# Editing a helical minibinder against a YCII-related domain

The target was a YCII-related domain-containing protein, possibly a single domain of it. Its site was largely helical, combining nonpolar side chains, accessible backbone groups and charged residues.

Target sequence: MQFLLLVYLDATLLDTLPDGEADSMMRHCFANADVMHQQGQLLQAQQLEPATTARSVRVRSGAVRVSDGPFAETKEVLGGFNLIEAADMDEALRIAATFPWAATGCIEVRPVRDMHAVRRQVGAPAGDLSVQRHNVSVTSPNASGNVDAA

Starting sequence of the 72-residue binder: SDEFEELLREMEEAAEGNEPGPIFRALERIYRVRYERAESDEERQEVIEAGRLQLEAMREAQERSRRAAADS

Predicted complex (target, then binder):
Amino acid sequence: MQFLLLVYLDATLLDTLPDGEADSMMRHCFANADVMHQQGQLLQAQQLEPATTARSVRVRSGAVRVSDGPFAETKEVLGGFNLIEAADMDEALRIAATFPWAATGCIEVRPVRDMHAVRRQVGAPAGDLSVQRHNVSVTSPNASGNVDAA
Amino acid sequence: SDEFEELLREMEEAAEGNEPGPIFRALERIYRVRYERAESDEERQEVIEAGRLQLEAMREAQERSRRAAADS
């Protein structure tokens, strides 16, 4: 099953860390993420730019409204996400607890919906919106004898 | 409380190792701040329990990683 880990951070907690400790924590998180990715447990992970770079868009009473910042002012602010593979919610929660970010805010753990089933339920055509890795090195030639050896 | 000081001692012991020692120092600092900010005995106890559970989860993850590396 796939779970989305939404990382919310309290800047007043993060600001208590000396720069050297913060950098060391980040290096550890990258090393752990790389291992989890190699093992197939971590499918995608991204950090977001500060919430001050966010914009929010609403359509109300026939007008488009754009506001600066996140959609709400909160003590814990969305800072990133991790998409993981876990057998069940209990395993997903154990994985979430291994992230130091659980101490500096909140990690919301949300099961990802089966979008094939949702498409069937609403009568939408079958489709696949999942991101596949692209071949990073080669455009595949066609099969008509134009095969590059090497 | 005595329970909180025990949690901090356990985190300090985890920090005495090599990698990932610095992360446990960071966690110790974070849990101290959360404990000091708590406004009730119930909130203080919740901070202690959160720290224990997180320390346990991280130690177990480290042990699984060590076993996987040794078996490779």
């Amino acid at each position: 099953m796939q779970f989305l880990l939404l990382v919310y951070l309290d800047a007043t907690l993060l600001d208590t860390l000396p720069d050297g400790e913060a950098d060391s924590m980040m290096r550890h998180c990258f090393a752990n993420a790389d291992v989890m990715h190699q093992q197939g447990q971590l499918l995608q992970a991204q950090q977001l730019e500060p919430a001050t770079t966010a914009r929010s868009v609403r359509v109300r009473s026939g007008a488009v409204r754009v506001s600066d910042g996140p959609f709400a002012e909160t003590k814990e602010v969305l800072g990133g996400f991790n998409l993981i593979e876990a057998a069940d919610m209990d395993e997903a929660l154990r994985i979430a607890a291994t992230f130091p970010w659980a101490a500096t805010g909140c990690i919301e753990v949300r099961p990802v919906r089966d979008m094939h089933a949702v498409r069937r339920q609403v009568g939408a055509p079958a489709g696949d919106l999942s991101v596949q890795r692209h071949n990073v090195s080669v455009t595949s030639p066609n099969a008509s004898g134009n095969v590059d050896a090497a | 409380s005595d329970e909180f000081e025990e949690l901090l001692r356990e985190m300090e012991e985890a920090a005495e190792g090599n990698e990932p020692g610095p992360i446990f120092r960071a966690l110790e600092r974070i849990y101290r701040v959360r404990y000091e900010r708590a406004e009730s005995d119930e909130e203080r106890q919740e901070v202690i329990e959160a720290g224990r559970l997180q320390l346990e989860a991280m130690r177990e993850a480290q042990e699984r990683s060590r076993r996987a590396a040794a078996d490779s």

None of these binders was made or assayed, so all structures and binding effects are predictions.

Binder helix 2 initially lay against target residues from T12 to H28, along with P100, A103 and T104, while helix 3 met target A97 to F99. A script chose each mutant's edits and applied them to the template, the best design so far.

## R37T+Q54L+M58H

Binder R37 hydrogen-bonded to target T12, Q54 bonded to the backbone of target A97 and F99, and M58 rested on target T98. For this mutant, predicted binding was far lower. No reliable pose emerged; removing polar anchors from both helices may have been responsible.

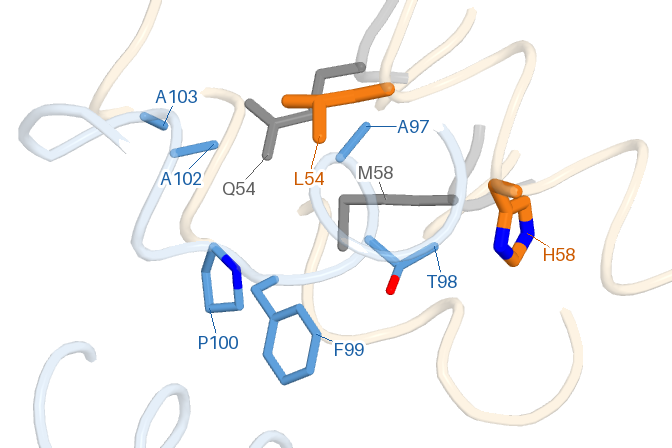
Q54L+M58H near target A97, T98 and F99, with old side chains gray, new ones orange and target residues blue. Each close-up shows one of several predicted models, with close polar atoms joined by dashes; some don't hold up in repeat predictions, and the text doesn't count them.

## R34M+M58W

Binder R34 touched target L13 and bonded to the backbone of target A103, while M58 met target T98. The computed outcome for target engagement was a loss. M34 kept the L13 contact but not the hydrogen bond, and W58 only grazed the target. Either change could have contributed.

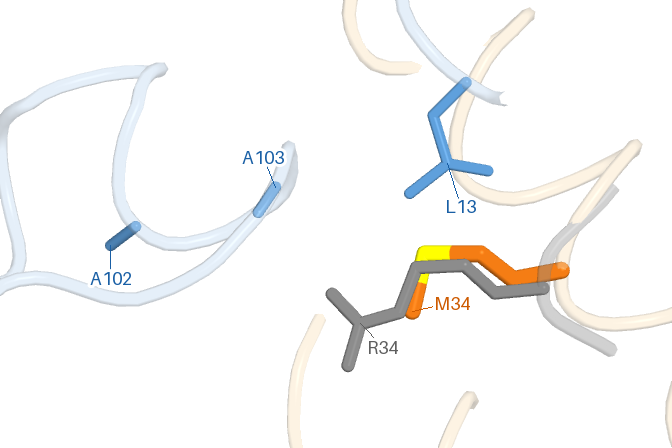
R34M beside target L13, A102 and A103.

## R25E+Q54R+A69D

Binder R25 brushed target E21, Q54 held the target backbone, and A69 had no stable contact. Against the template, this was predicted to be a poorer binder. E25 brought negative charge near target E21, probably causing repulsion, and R54 bonded to the backbone of target A97 and T98, abandoning F99.

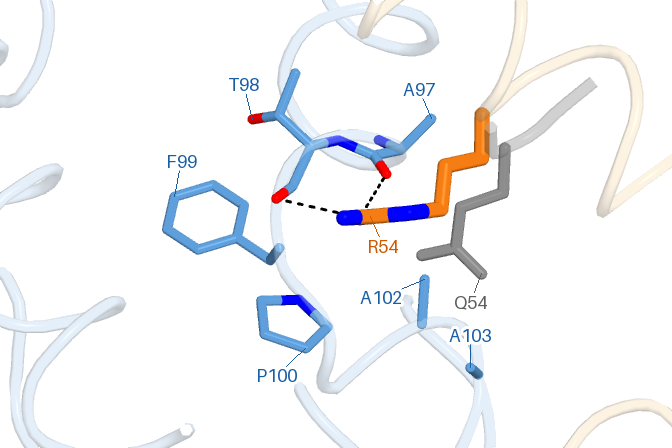
Q54R beside target A97, T98 and F99.

## I30W+Q54W+M58Y

Binder I30 sat among target L13, L17, A103 and T104, while Q54 and M58 engaged target A97 to F99. If these edits were made, binding would be expected to suffer. W30 reached further, to target M25, P100 and W101, but W54 lacked the bond to target F99 and Y58 scarcely met T98. Broader contact apparently did not mean a better fit.

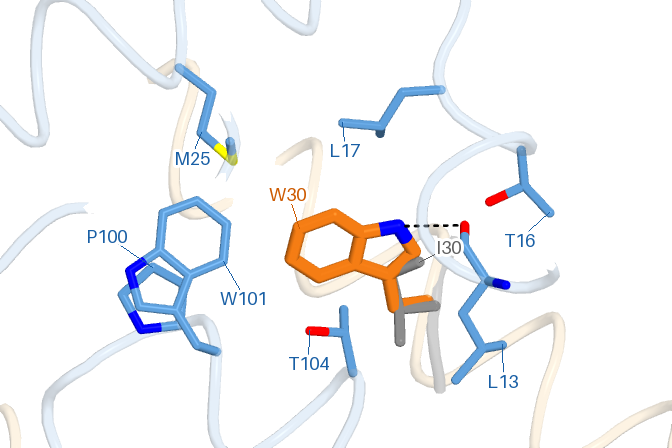
I30W among target L13, L17, M25, W101 and T104.

## I23V+R34M+Q54K

Binder I23 lay against target M25, H28 and P100, and both R34 and Q54 bonded to the target backbone. Modelled binding was much lower, with no dependable pose. Valine offers less nonpolar surface and methionine cannot donate arginine's hydrogen bond, so several supports may have weakened together.

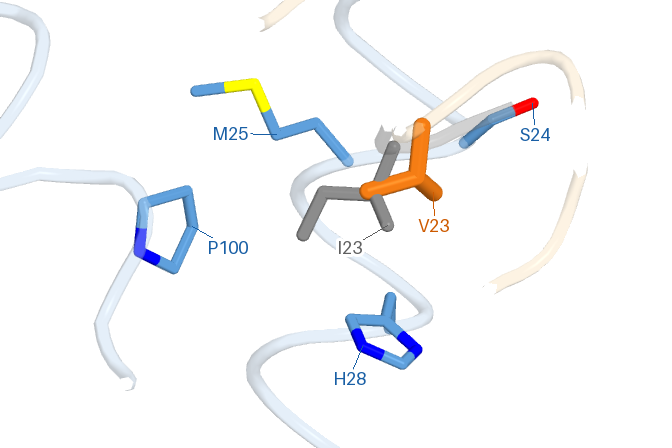
I23V near target M25, H28 and P100.

## R25L+R34S+A61Q

Binder R25 and A61 grazed target E21 and T98, respectively, whereas R34 engaged target L13 and A103. The predicted outcome was a large loss of engagement. The binder could not be placed reliably; serine was plausibly too short to reach either of arginine's partners.

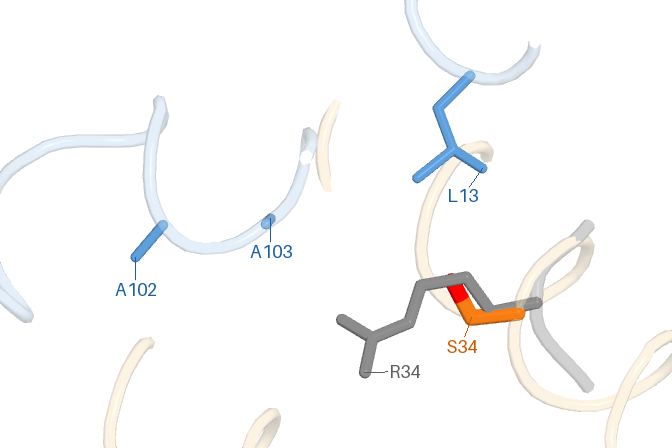
R34S beside target L13, A102 and A103.

## L27V+R29Q+Q54L

Binder L27 covered target P100, R29 formed a salt bridge with target E21, and Q54 bonded to the target backbone. The edits were predicted to leave a far poorer binder, and no trustworthy pose was found. Glutamine lacks the charge for a salt bridge and leucine's side chain cannot hydrogen-bond, which may explain the result.

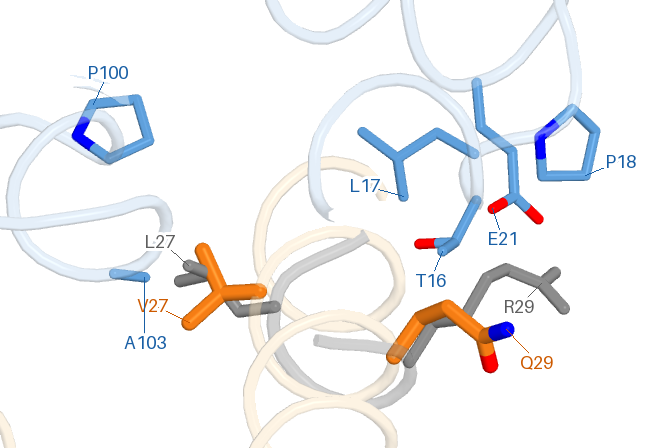
L27V+R29Q near target L17, P18, E21 and P100.

## L27A+I30K+A57G

Binder L27 touched target P100, I30 occupied the patch around target L13 and L17, and A57 met target A97. Binding would be severely compromised, according to the prediction, which gave no settled pose. Burying lysine's charge was a likely cost, alongside reduced packing and a helix-weakening glycine.

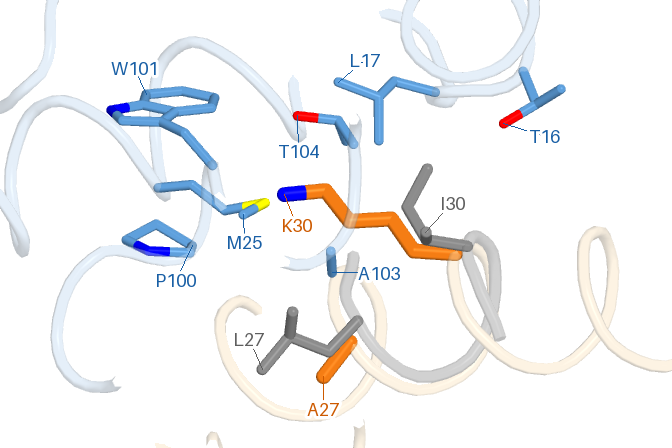
L27A+I30K near target L17, P100, A103 and T104.

## R34K+L53F+R64K

Binder R34 engaged target L13 and A103, while L53 and R64 had no persistent partners. For these edits, computed binding was higher, and the mutant became the template. K34 preserved arginine's interactions, K64 remained free, and F53 lay against target L93, R94 and A97. The ring's added reach was the likeliest benefit, although it was not examined alone.

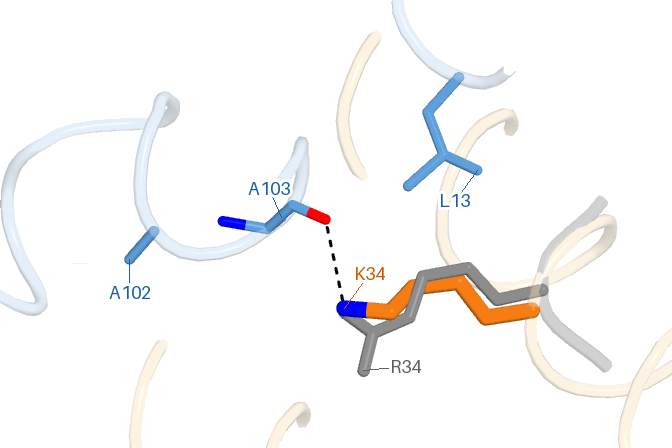
R34K beside target L13, A102 and A103.

## P22Q+I23Q+Q54I

Binder P22 touched target S24 and H28, I23 met target M25, H28 and P100, and Q54 held the target backbone. The modelled outcome was a large loss. Q22 retained only target S24 and Q23 only M25, while I54 traded hydrogen bonds for contact with target A102. New salt bridges elsewhere apparently could not compensate.

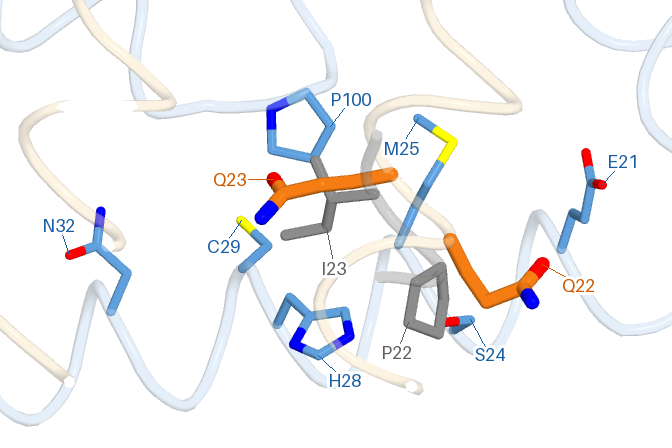
P22Q+I23Q near target S24, M25, H28 and P100.

## R25H+Q54Y

Binder R25 now rested on target E21, and Q54 still bonded to target A97 and F99. Relative to the template, a much poorer binder was predicted. H25 lost contact, and Y54 lay on target A97 and T98 without hydrogen bonding, suggesting that aromatic packing was no substitute for the amide.

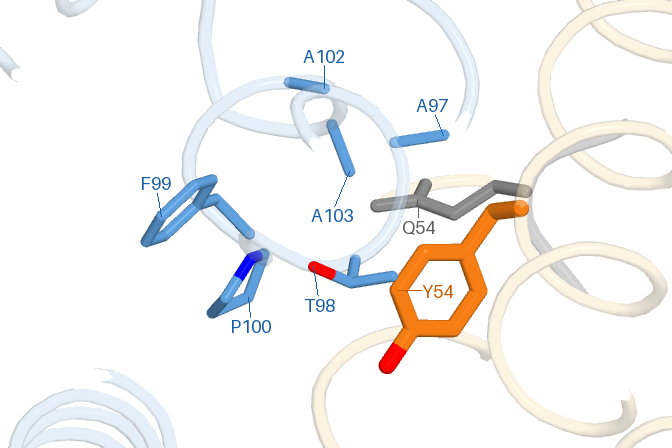
Q54Y beside target A97, T98 and F99.

## E19D+A26P+M58Y

Binder loop residue E19 bonded through its backbone to target H28, A26 touched target L17, and M58 met target T98. With these edits, binding would be expected to improve, and all were carried forward. D19 hydrogen-bonded to target H28, P26 rested on target M25, and Y58 both touched target T98 and bonded to its backbone. That bond, absent when Y58 accompanied W30 and W54, may have helped, but no edit was isolated.

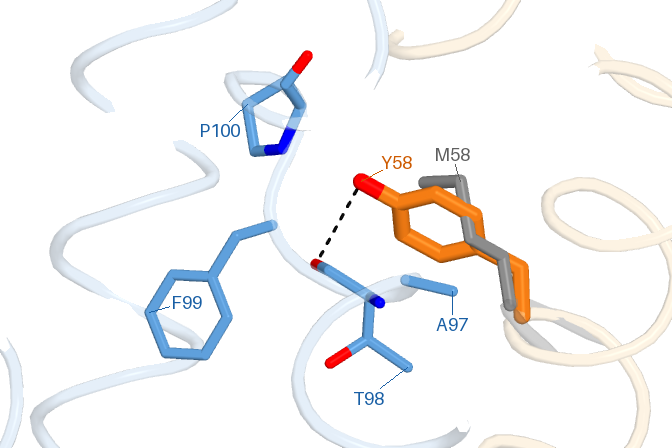
M58Y beside target A97, T98, F99 and P100.

## P26I+Y58F+A61P

Binder P26 touched target M25, Y58 bonded to target T98, and A61 skimmed the same residue. Predicted binding was lower. I26 met target E21 and M25, while F58 kept its packing but lacked the hydroxyl needed for the bond. That loss, or proline straining helix 3, could account for the decline.

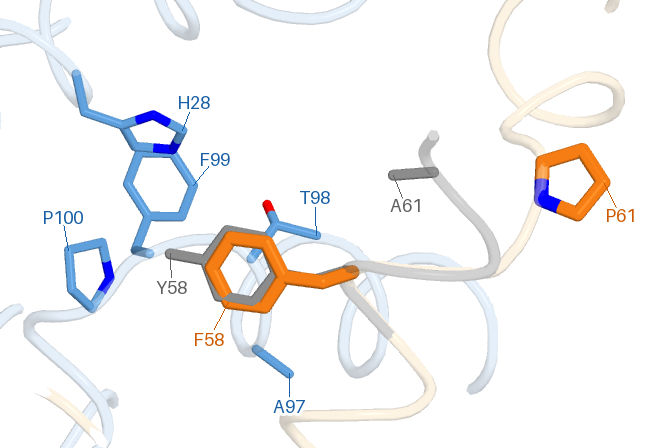
Y58F+A61P near target A97, T98 and F99.

## P26M+V33H+Q54L

Binder P26 met target M25, V33 lay against target L13 and T16, and Q54 held the target backbone. The computed effect on engagement was a heavy loss, without a reliable pose. Leucine again removed the amide, and the larger residues may have crowded helix 2 against the target.

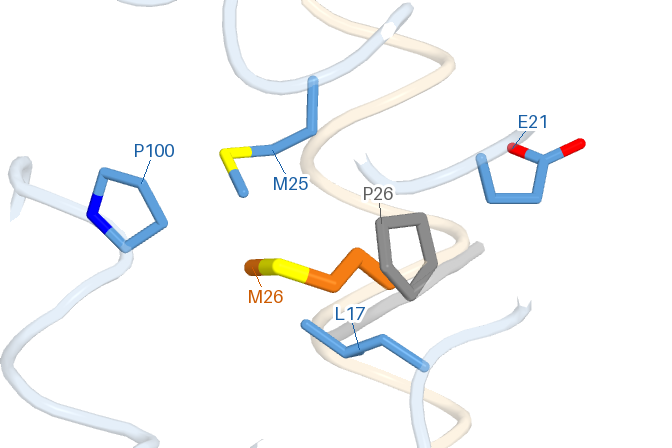
P26M near target L17, E21, M25 and P100.

## D19N+I30Q

Binder D19 bonded to target H28, and I30 contacted target L13, L17, A103 and T104. The pair was predicted to leave a far poorer binder. N19 kept its bond, while Q30 hydrogen-bonded to target T16 and the L13 backbone but no longer packed against L13 or A103. A polar group probably suited this largely nonpolar patch badly.

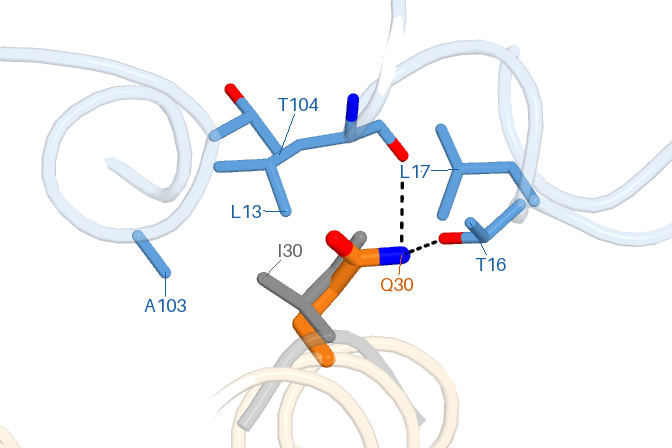
I30Q among target L13, T16, L17, A103 and T104.

## R29K+I30M+K64D

Binder R29 lay along target L17 and P18 while pairing with E21, I30 filled its patch, and K64 now paired with target E91. Were these edits made, binding would be expected to weaken. M30 retained isoleucine's partners, but K29 kept only the salt bridge and D64 lost contact, so the edits to charged residues were the likelier causes.

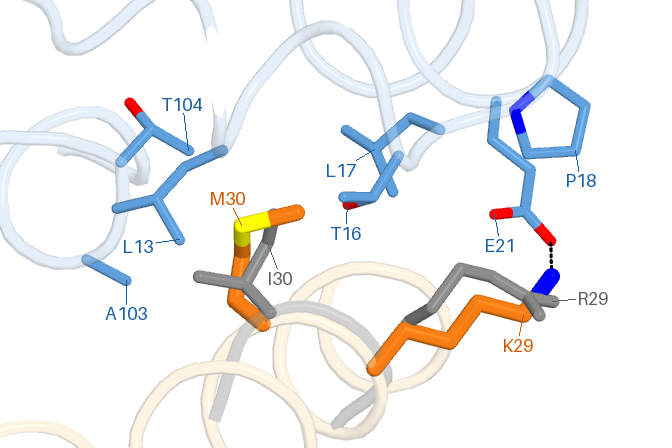
R29K+I30M near target L13, L17, P18 and E21.

## I23M+R29K+R37H

Binder I23 touched target M25, H28 and P100, R29 engaged target L17, P18 and E21, and R37 bonded to target T12. Modelled binding was lower. M23 kept only target P100, K29 lost target L17, and H37 disengaged, as did binder Y58. The branching of isoleucine and the reach of arginine may both have mattered.

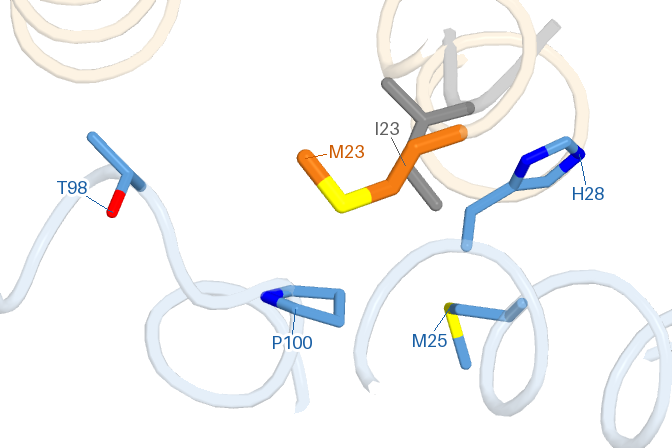
I23M near target M25, H28 and P100.

## P22K+P26L+Q54D

Binder P22 grazed target H28, P26 met target M25, and Q54 bonded to target A97 and F99. The predicted outcome was a large loss, with no credible pose. Aspartate is shorter than glutamine and cannot donate hydrogen bonds to backbone carbonyls, which plausibly contributed.

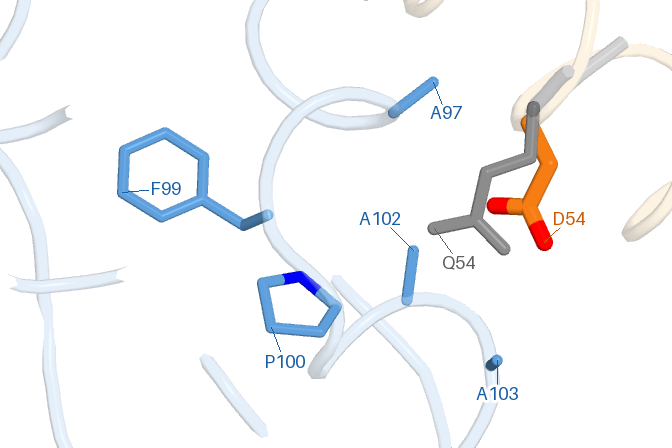
Q54D laid onto the template's pose, near target A97, F99 and P100.

## A14L+P20L

Binder A14, in helix 1, had no lasting target contact, and P20 only brushed target H28. Against the template, this was predicted to be a better binder, and both edits were kept. Neither leucine steadily touched the target. Binder P22 regained target S24 while I23 lost target P100, shifts that did not explain the gain.

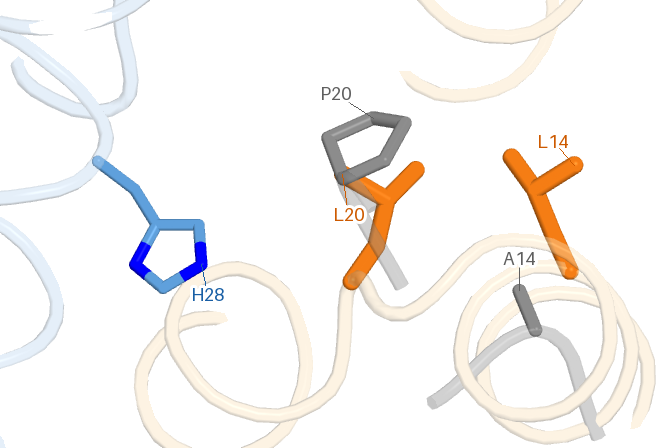
A14L+P20L, shown with target H28.

## What the predictions favored

The best design carried A14L+E19D+P20L+A26P+R34K+L53F+M58Y+R64K. It was predicted to bind far better than the start, and its interface was modelled with confidence.

Its sequence: SDEFEELLREMEELAEGNDLGPIFRPLERIYRVKYERAESDEERQEVIEAGRFQLEAYREAQEKSRRAAADS

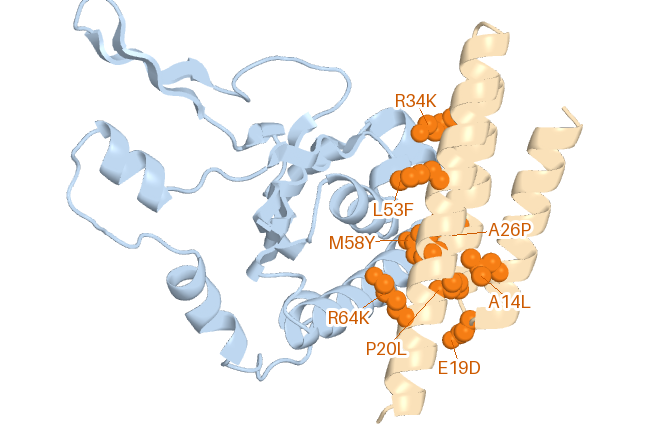
The final complex, with the target pale blue, the binder pale orange and side chains that differ from the start as orange spheres.

Because edits always came in groups, the preferences at each position were inferred. On binder helix 2, the predictions favored moderately sized nonpolar residues: I23 and P26 against target M25, L27 against target P100, and I30 and V33 around target L13. Long basic side chains flanked them, with R29 pairing with target E21, lysine or arginine at 34 reaching the backbone of target A103, and R37 bonding to target T12.

On helix 3, they favored glutamine at 54 for the backbone of target A97 and F99; every mutant replacing it fared worse. Nearby, F53 covered target L93, R94 and A97, and Y58 bonded to target T98. Binder E60 and K64 complemented the charges of target R94 and E91, respectively.

The predictions argued against polar or very bulky residues at binder position 30, shortening or neutralizing the basic residues at 29 and 37, losing the hydrogen-bond donor at 34, and placing acidic residues opposite target E21 or E91.